The target was a DUF4829 domain-containing protein from Clostridium, possibly represented here by a single domain.

Target sequence: MKSAFRYAPVIFITTTLLRLNTVYDGSFRMNSTNNVVLGYQNKQPVINEANFQQTKAQVEFFKQALDQLGATTPEQVVTLWVKAEETRNGVFHYAVACNELKKKIIEEWGNPQKSFWIIGTSSPWLDRYEIVSKKKLNDLSYEIKIKYFWTTSAGQSEPTENTLVIIKYKDIWCVKEVK

Starting minibinder, 94 residues: SSAKEERKRLMKKLAPYIKVVLKEQGEILEQILEQLKEEESEEQEEFNEEQKMQIRLLLNMKEAVLIFFEQDAPELAEEVAENKEMIKKIRAML

Folding the sequences together gives this model.
């Protein structure tokens, strides 16, 4: 039987250290085995209330990891931004959003445990997209206009457009603004 | 560029530990998968809808993180691919 204390803290610590280029500080303790994790208590891997709390803690830790990780090219930002619509997975919007936009996403959708950040459940669906224009504002920023083509069971829907303002900050590219 | 080189150096130093973390996280996903199989055989109570949505959220978060790990540490590609495949299997049963 593996120790109940090995699942959450190792991931949280490792992911955090990858992004910050920092030594572990004294307020974030490696010794999380004393805190909250409950181990296996029966022969089957059942998500009971304690295991449900572990899953919520892991979601929160991965969200914090996405605050540290990011895209390394403007092209990856666009790919992941559109992937959110393709997969109905709002986590990809959050993952490539700059910090201020991340705050607005939280304000609009709430914490992930409340809304699960799923984009839509029915028509229309994203069929494809096109980059209409890509304007390099300087070495650290772009404006990229995207045209989205939607489909329904009744056929094509009216295309929509938006413009991503994408910036580079600390070697990471992110969406600062959606116009 | 100094931040980029520090990131690479740190990533190389941490890679062995990240492999262990990915293995342990993979074991959690295997436990979820095994319970989904046991639910199908009626050996356990089914996950309720809130639990299923929480599992989907965890998979979505982890998938995004795995994409960035693959980008930042190509030496982890095998571990990343194994975890992505497990995510796919679990999604198919939810």
């Amino acid at each position: 039987m593996k120790s109940a204390f090995r699942y959450a803290p190792v991931i949280f610590i490792t992911t955090t250290l990858l992004r910050l280029n920092t030594v572990y500080d004294g307020s974030f303790r490696m010794n999380s085995t004393n805190n909250v994790v409950l181990g296996y208590q029966n022969k089957q891997p059942v998500i009971n209330e304690a295991n449900f709390q572990q899953t919520k803690a892991q979601v929160e830790f991965f969200k914090q990891a996405l605050d540290q990780l990011g895209a390394t090219t403007p092209e990856q930002v666009v790919t992941l931004w559109v992937k959110a619509e393709e997969t109905r997975n709002g986590v990809f919007h959050y993952a490539v959003a700059c910090n201020e936009l991340k705050k607005k996403i939280i304000e609009e959708w709430g914490n992930p445990q409340k809304s699960f950040w799923i984009i839509g459940t029915s028509s229309p669906w994203l069929d494809r997209y096109e980059i209409v224009s890509k304007k390099k504002l300087n070495d650290l920023s772009y404006e990229i206009k995207i045209k989205y083509f939607w489909t329904t069971s009744a056929g094509q829907s009216e295309p929509t457009e938006n413009t991503l303002v994408i910036i580079k900050y600390k070697d990471i590219w992110c969406v600062k603004e959606v116009k | 560029s100094s931040a980029k080189e520090e990131r690479k150096r740190l990533m190389k130093k941490l890679a062995p530990y990240i492999k262990v973390v990915l293995k342990e996280q993979g074991e959690i996903l295997e436990q979820i998968l095994e319970q989904l199989k046991e639910e199908e055989s009626e050996e356990q109570e089914e996950f309720n809808e809130e639990q299923k949505m929480q599992i989907r959220l965890l998979l979505n978060m982890k998938e995004a993180v795995l994409i960035f790990f693959e980008q930042d540490a190509p030496e982890l590609a095998e571990e990343v691919a194994e975890n992505k495949e497990m995510i796919k299997k679990i999604r198919a049963m939810l």

The site was largely helical, with a nonpolar surface formed by target Val59, Phe62, Leu66, Leu80, Val91 and Phe92, bordered by loops carrying Ile47, Pro112, Phe116 and Trp117. The starting binder engaged it mainly through its second helix. All structures and binding effects described here came from computational prediction, not from experiments. Each design added binder substitutions to the best design so far and was compared with it.

## Design 1: positions 7 and 44

The pair p.Arg7Met and p.Gln44Arg gave a poorer predicted binder and was dropped. In the first helix, Met7 met target Val10, whereas arginine had grazed target Gly70, Thr72 and Ile172. Loop position 44 stayed peripheral. The pose shifted and the second helix lost packing against target Thr55, Val91 and Leu69, which may have outweighed the gains elsewhere.

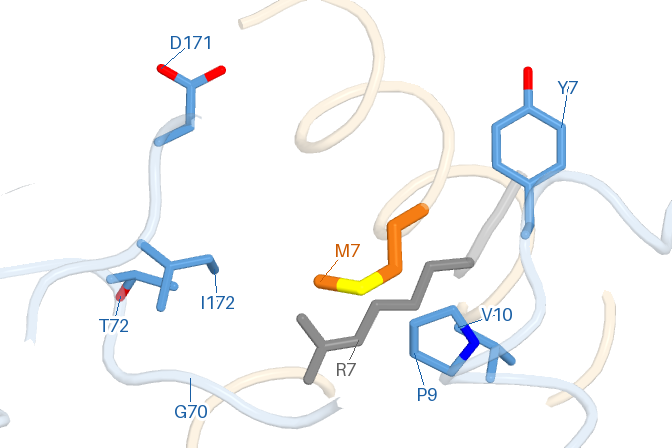
The p.Arg7Met substitution near target Val10, Thr72 and Ile172, with the old side chain gray, the new one orange and target residues blue. Here and below, any dashes link polar atoms that lie close in one sampled model; the text follows the consensus of the predictions, so the two can differ.

## Design 2: positions 10 and 61

The calculation disfavored p.Leu10Val with p.Met61Ala. In the second helix, Met61 had reached target Val59, Phe62, Lys63, Val91, Pro112 and Trp117, but alanine touched only Phe62. The binder moved and its Val10 found target Tyr7, apparently too little to compensate for an underfilled hydrophobic pocket.

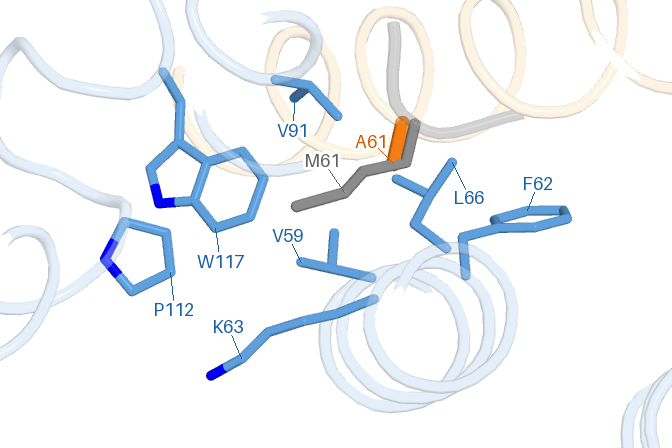
The p.Met61Ala substitution among target Val59, Phe62, Val91 and Trp117.

## Design 3: positions 10, 34, 71 and 72

Combining p.Leu10Phe, p.Glu34Asp, p.Gln71Met and p.Asp72Leu produced a far poorer predicted binder. It could not be placed reliably, so its contacts were unknown. Binder Gln71 had hydrogen-bonded to target Gln76 and the Gly70 backbone, which a methionine side chain could not replicate, but any of the four substitutions might have contributed.

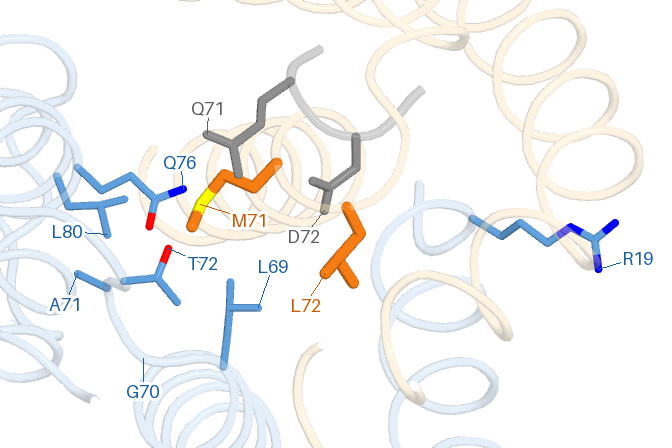
The p.Gln71Met and p.Asp72Leu substitutions with target Gly70, Thr72 and Gln76.

## Design 4: positions 35 and 38

With p.Gln35Met and p.Glu38Ser, predicted binding was essentially unchanged, and the starting design was retained. Position 35 in the first helix exchanged target Val46 for Asn48, while position 38 had no steady partner before or after. This edge of the interface seemed tolerant.

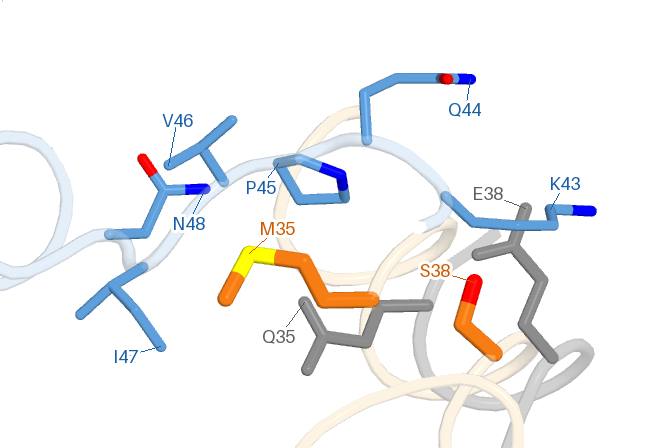
The p.Gln35Met and p.Glu38Ser substitutions with target Val46, Ile47 and Asn48.

## Design 5: positions 28 and 61

The calculation favored p.Ile28Leu with p.Met61Phe, and both were carried forward. Binder Phe61 kept all of methionine's partners and added target Leu66, suggesting that a broad, rigid ring filled the hydrophobic pocket more completely. In the shifted pose, first-helix Leu28 rested against target Gln54 and Thr55, where isoleucine had only grazed target Gln58. The two contributions were not separated.

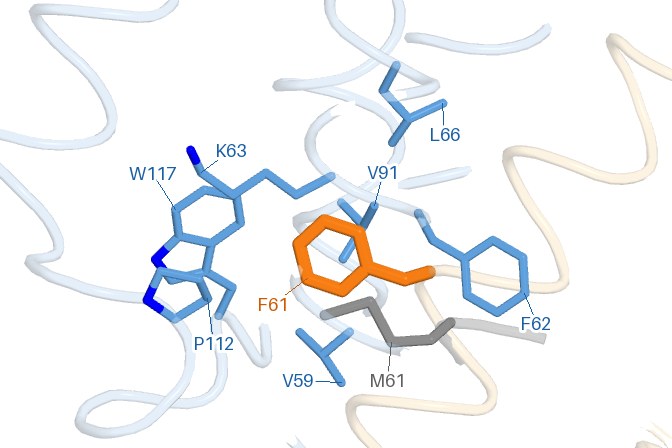
The p.Met61Phe substitution among target Phe62, Leu66, Val91 and Trp117.

## Design 6: positions 47 and 53

A far poorer predicted binder resulted from p.Phe47Tyr and p.Met53Ala. The binder's loop residue Phe47 had lain against target Ile47 and Phe52, while tyrosine merely brushed target Val46. Alanine at second-helix position 53 gave up target Phe116, and the pose changed. Both substitutions plausibly weakened nonpolar packing at this end of the site.

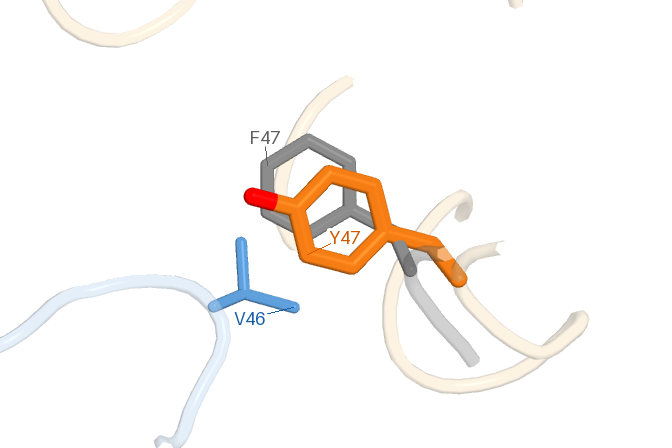
The p.Phe47Tyr substitution near target Val46, with the old binder laid onto the new pose.

## Design 7: positions 28 and 65

Together, p.Leu28Ile and p.Val65Leu were disfavored by the calculation. Binder Leu65 met the same target residues as valine (Phe62, Ala65 and Leu66), so its extra bulk found no new partner. Position 28 left target Gln54 and Thr55 for Tyr24 and Phe28. Binder Gln25 also lost its hydrogen bond to target Gln58, possibly part of the cost.

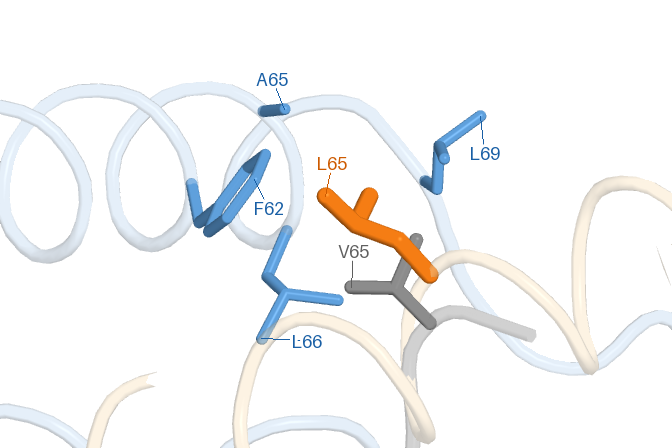
The p.Val65Leu substitution beside target Phe62, Ala65 and Leu66.

## Design 8: positions 7 and 10

The design carrying p.Arg7Val and p.Leu10Trp was a poorer predicted binder. Tryptophan settled against target Val10, which leucine had only skimmed, but valine lost arginine's contact with target Ile172. Binder Gln71 also lost its hydrogen bond to the target Gly70 backbone. The added peripheral packing apparently did not repay these losses.

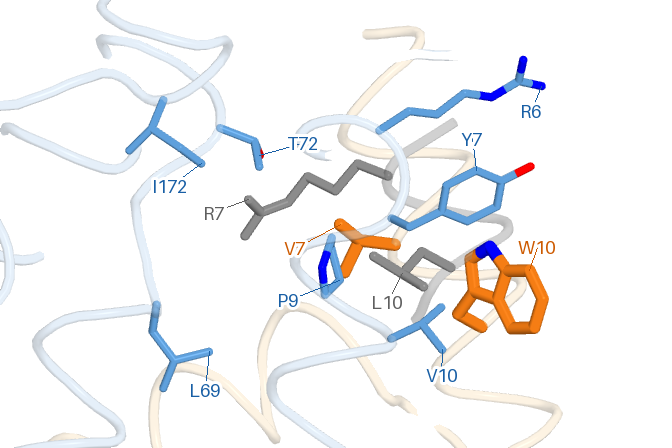
The p.Leu10Trp and p.Arg7Val substitutions with target Arg6, Val10 and Ile172.

## Design 9: positions 11 and 21

The calculation strongly disfavored p.Met11Asp with p.Val21Arg. Binder Val21 had nestled against target Leu17 and Phe61, whereas arginine made only glancing contact with target Thr15 and Leu18. Position 11 stayed marginal, and the shifted binder lost its Leu28 packing. Charged side chains probably suited this nonpolar face of the first helix badly, since burying a charge means stripping away its water.

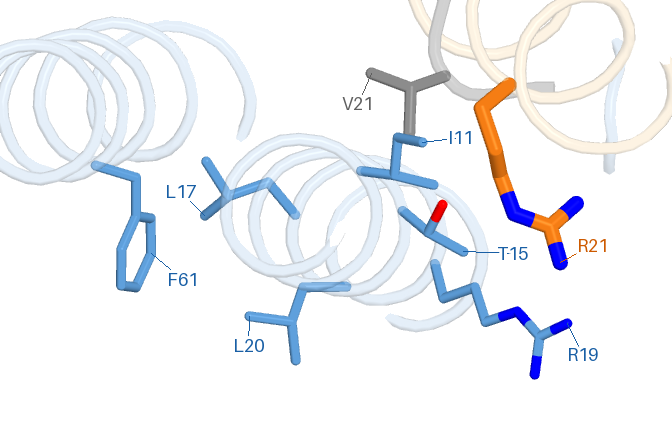
The p.Val21Arg substitution near target Thr15, Leu17 and Phe61.

## Design 10: positions 28 and 57

Pairing p.Leu28Ile with p.Leu57Gln made a much poorer predicted binder. In the second helix, Gln57 kept target Val59 and Phe116 and hydrogen-bonded to the target Ser115 backbone, but lost leucine's contacts with target Pro112 and Gln113. Binder Ile28 scarcely reached the target in the altered pose. The new hydrogen bond seemed a weak exchange for the packing lost.

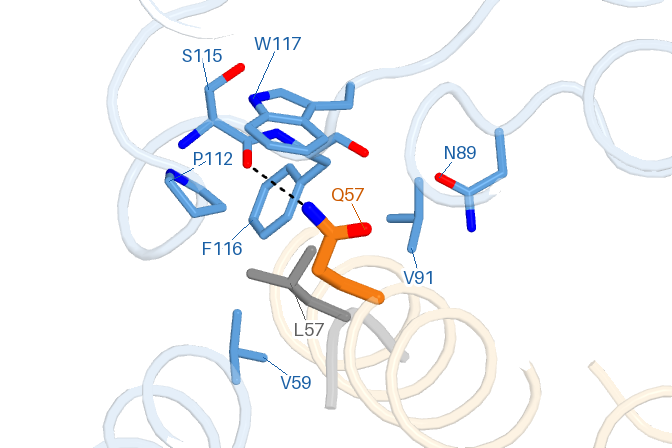
The p.Leu57Gln substitution with target Val59, Pro112, Ser115 and Phe116.

## Design 11: positions 54 and 64

The substitutions p.Gln54Leu and p.Ala64Ile were disfavored by the calculation. Binder Leu54 still touched target Phe52 but could not keep glutamine's hydrogen bonds to target Gln113. Binder Ile64 added target Val91 and Ala95, while its neighbors Glu63 and Phe68 lost target Phe92 and Ala95, respectively. The larger, branched side chain may have gained its contacts at their expense.

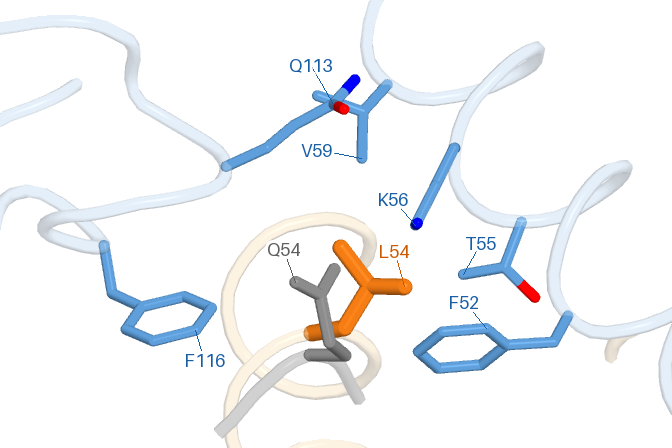
The p.Gln54Leu substitution with target Phe52, Thr55, Lys56 and Gln113.

## Design 12: positions 6, 28, 60 and 64

The set p.Glu6Arg, p.Leu28Ile, p.Asn60Ala and p.Ala64Ile yielded a far poorer predicted binder. Position 60 traded its packing and backbone hydrogen bond with target Asn89 for contact with target Val91 and Phe92. Positions 6 and 28 had no stable partners, and binder Phe61 lost target Pro112 as the pose moved. Binder Ile64 again reached more of the target, but may have displaced the helix in doing so.

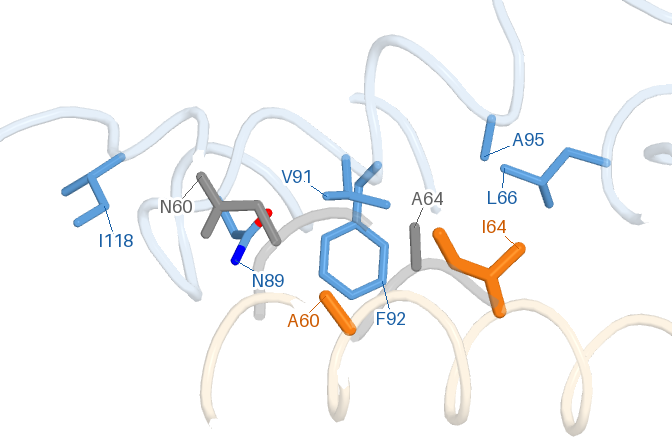
The p.Ala64Ile and p.Asn60Ala substitutions with target Asn89, Val91, Phe92 and Ala95.

## Design 13: positions 4 and 61

The combination of p.Lys4Ala and p.Phe61Val was heavily disfavored by the calculation. Of the target pocket around position 61, valine reached only Phe62 and Val91, echoing the alanine in design 2. An underfilled pocket was a likely cause, although binder position 4 also lost its contact with target Asp171.

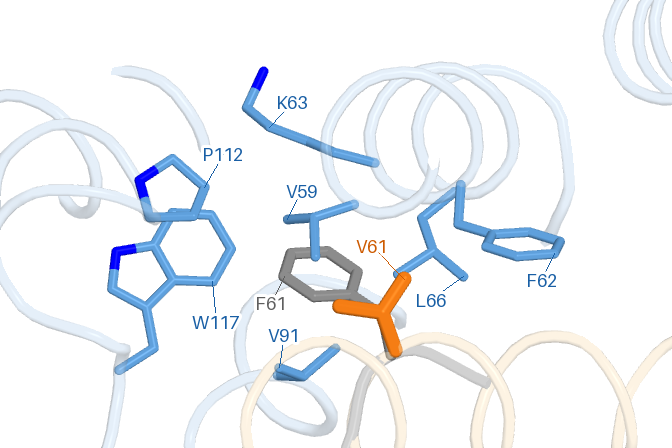
The p.Phe61Val substitution among target Phe62, Leu66, Val91 and Trp117.

## Design 14: positions 7 and 25

Introducing p.Arg7Ala and p.Gln25Met left a much poorer predicted binder. Binder Met25 kept target Phe62 and added Leu17, but gave up glutamine's hydrogen bond to target Gln58. Position 7 moved from target Ile172 to Tyr7, and binder Leu28 lost its packing. The missing polar contact and the repositioned first helix could both have mattered.

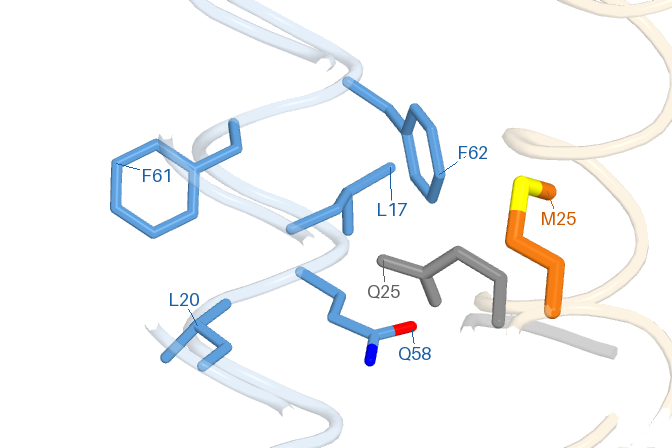
The p.Gln25Met substitution near target Leu17, Gln58 and Phe62.

## Design 15: positions 11, 34, 44 and 58

Combining p.Met11Phe, p.Glu34Gln, p.Gln44Val and p.Leu58Tyr produced a better predicted binder, which became the best design so far. Binder Tyr58 preserved leucine's packing against target Thr55, Gln58, Val59 and Phe62 and added a hydrogen bond to Gln58. A ring with a polar tip seemed well matched to this mixed surface.

Binder Phe11 and Val44 made firmer contact with target Leu69 and Gln44, respectively, while binder Gln34 remained free. In the new pose, binder Arg7 hydrogen-bonded to the target Leu69 backbone and binder Leu28 lost its packing, which was evidently not essential.

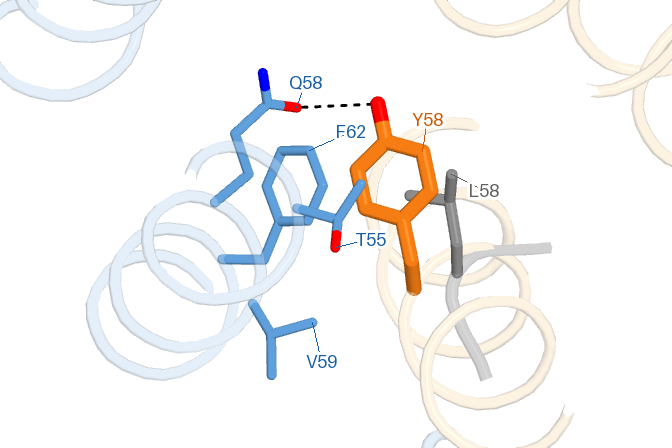
The p.Leu58Tyr substitution with target Thr55, Gln58, Val59 and Phe62.

## Design 16: positions 58 and 61

The calculation disfavored the reversions p.Tyr58Leu and p.Phe61Met. Leucine lost the hydrogen bond to target Gln58, methionine no longer reached target Leu66, and the pose shifted. Because the other accumulated substitutions stayed in place, this supported a contribution from the aromatic pair, without showing how it was divided between them.

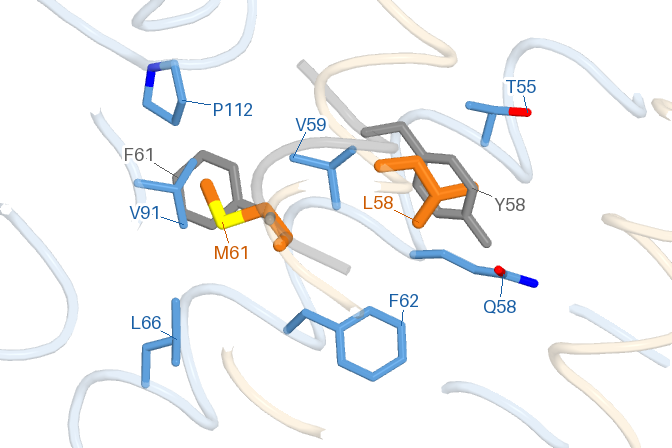
The p.Phe61Met and p.Tyr58Leu substitutions with target Gln58, Phe62 and Leu66.

## Design 17: positions 24 and 67

Together, p.Glu24Gln and p.Ile67Phe were favored by the calculation, and both were kept. In the second helix, Phe67 retained target Leu80 and Phe92 and extended to Thr79 and Lys83, plausibly because a ring could cover the nonpolar parts of those side chains. Position 24 exchanged a hydrogen bond with target Asn21 for packing against target Thr15 and Arg19. Either change could have supplied the gain.

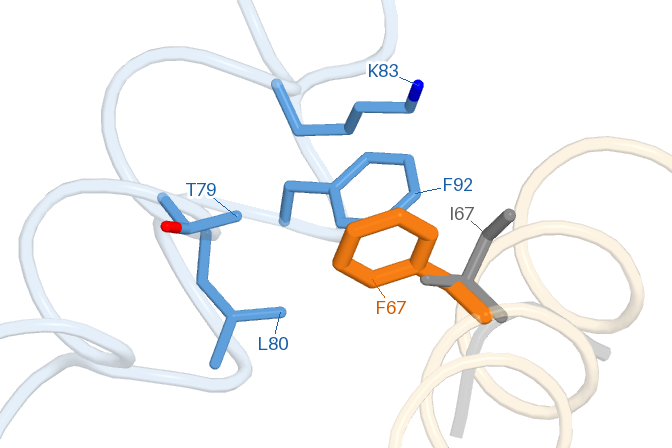
The p.Ile67Phe substitution with target Thr79, Leu80, Lys83 and Phe92.

## Design 18: positions 61 and 68

With p.Phe61Ile and p.Phe68Val, the design was a far poorer predicted binder. Binder Ile61 lost target Lys63 and Trp117. Binder Val68 held only target Leu69, where the ring had also covered Leu66, Gly70 and Leu80. Both replacements were hydrophobic, so size and shape were the likelier problem.

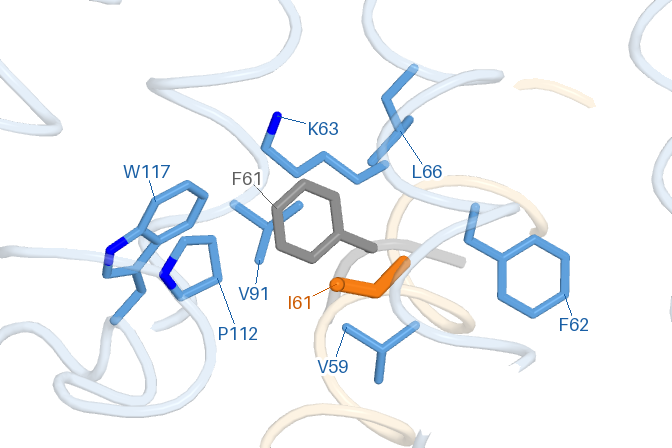
The p.Phe61Ile substitution among target Phe62, Lys63, Leu66 and Trp117.

## The resulting binder

Design 17 was the best overall, a far better predicted binder than the start, with a confidently modelled interface. It carried p.Met11Phe, p.Glu24Gln, p.Ile28Leu, p.Glu34Gln, p.Gln44Val, p.Leu58Tyr, p.Met61Phe and p.Ile67Phe.

Final sequence: SSAKEERKRLFKKLAPYIKVVLKQQGELLEQILQQLKEEESEEVEEFNEEQKMQIRLYLNFKEAVLFFFEQDAPELAEEVAENKEMIKKIRAML

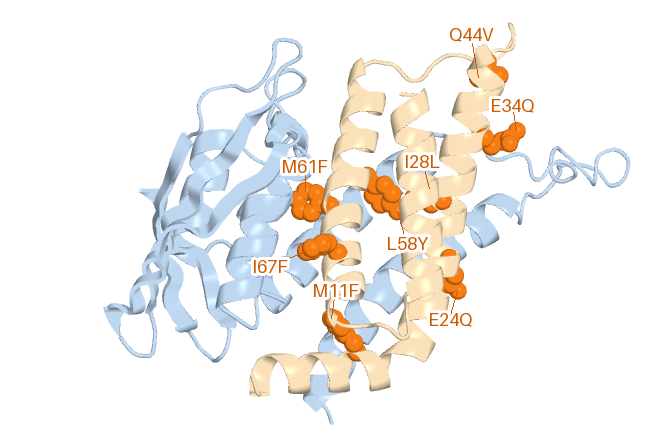
The final complex, with the target pale blue, the binder pale orange and side chains that differ from the start as orange spheres.

## What the predictions favored

Every design changed several residues, so preferences at single positions remained inferences. The predictions favored a second helix bearing large aromatic side chains: Phe61 in the pocket lined by target Val59, Phe62, Leu66, Val91 and Trp117, Tyr58 with its hydrogen bond to target Gln58, and Phe67 and Phe68 around target Leu80. The favored binders also kept nonpolar Val21, Phe47, Met53 and Leu57, compact Ala64 and Val65, and polar Arg7, Gln25, Gln54, Asn60 and Gln71 around that core.

The changes to avoid, according to the calculation, were smaller side chains at binder positions 61 and 68, extra bulk at 64 and 65, charges at 11 and 21, and nonpolar replacements for hydrogen-bonding residues at the rim. New peripheral contacts generally did not rescue predicted binding when the central packing was lost.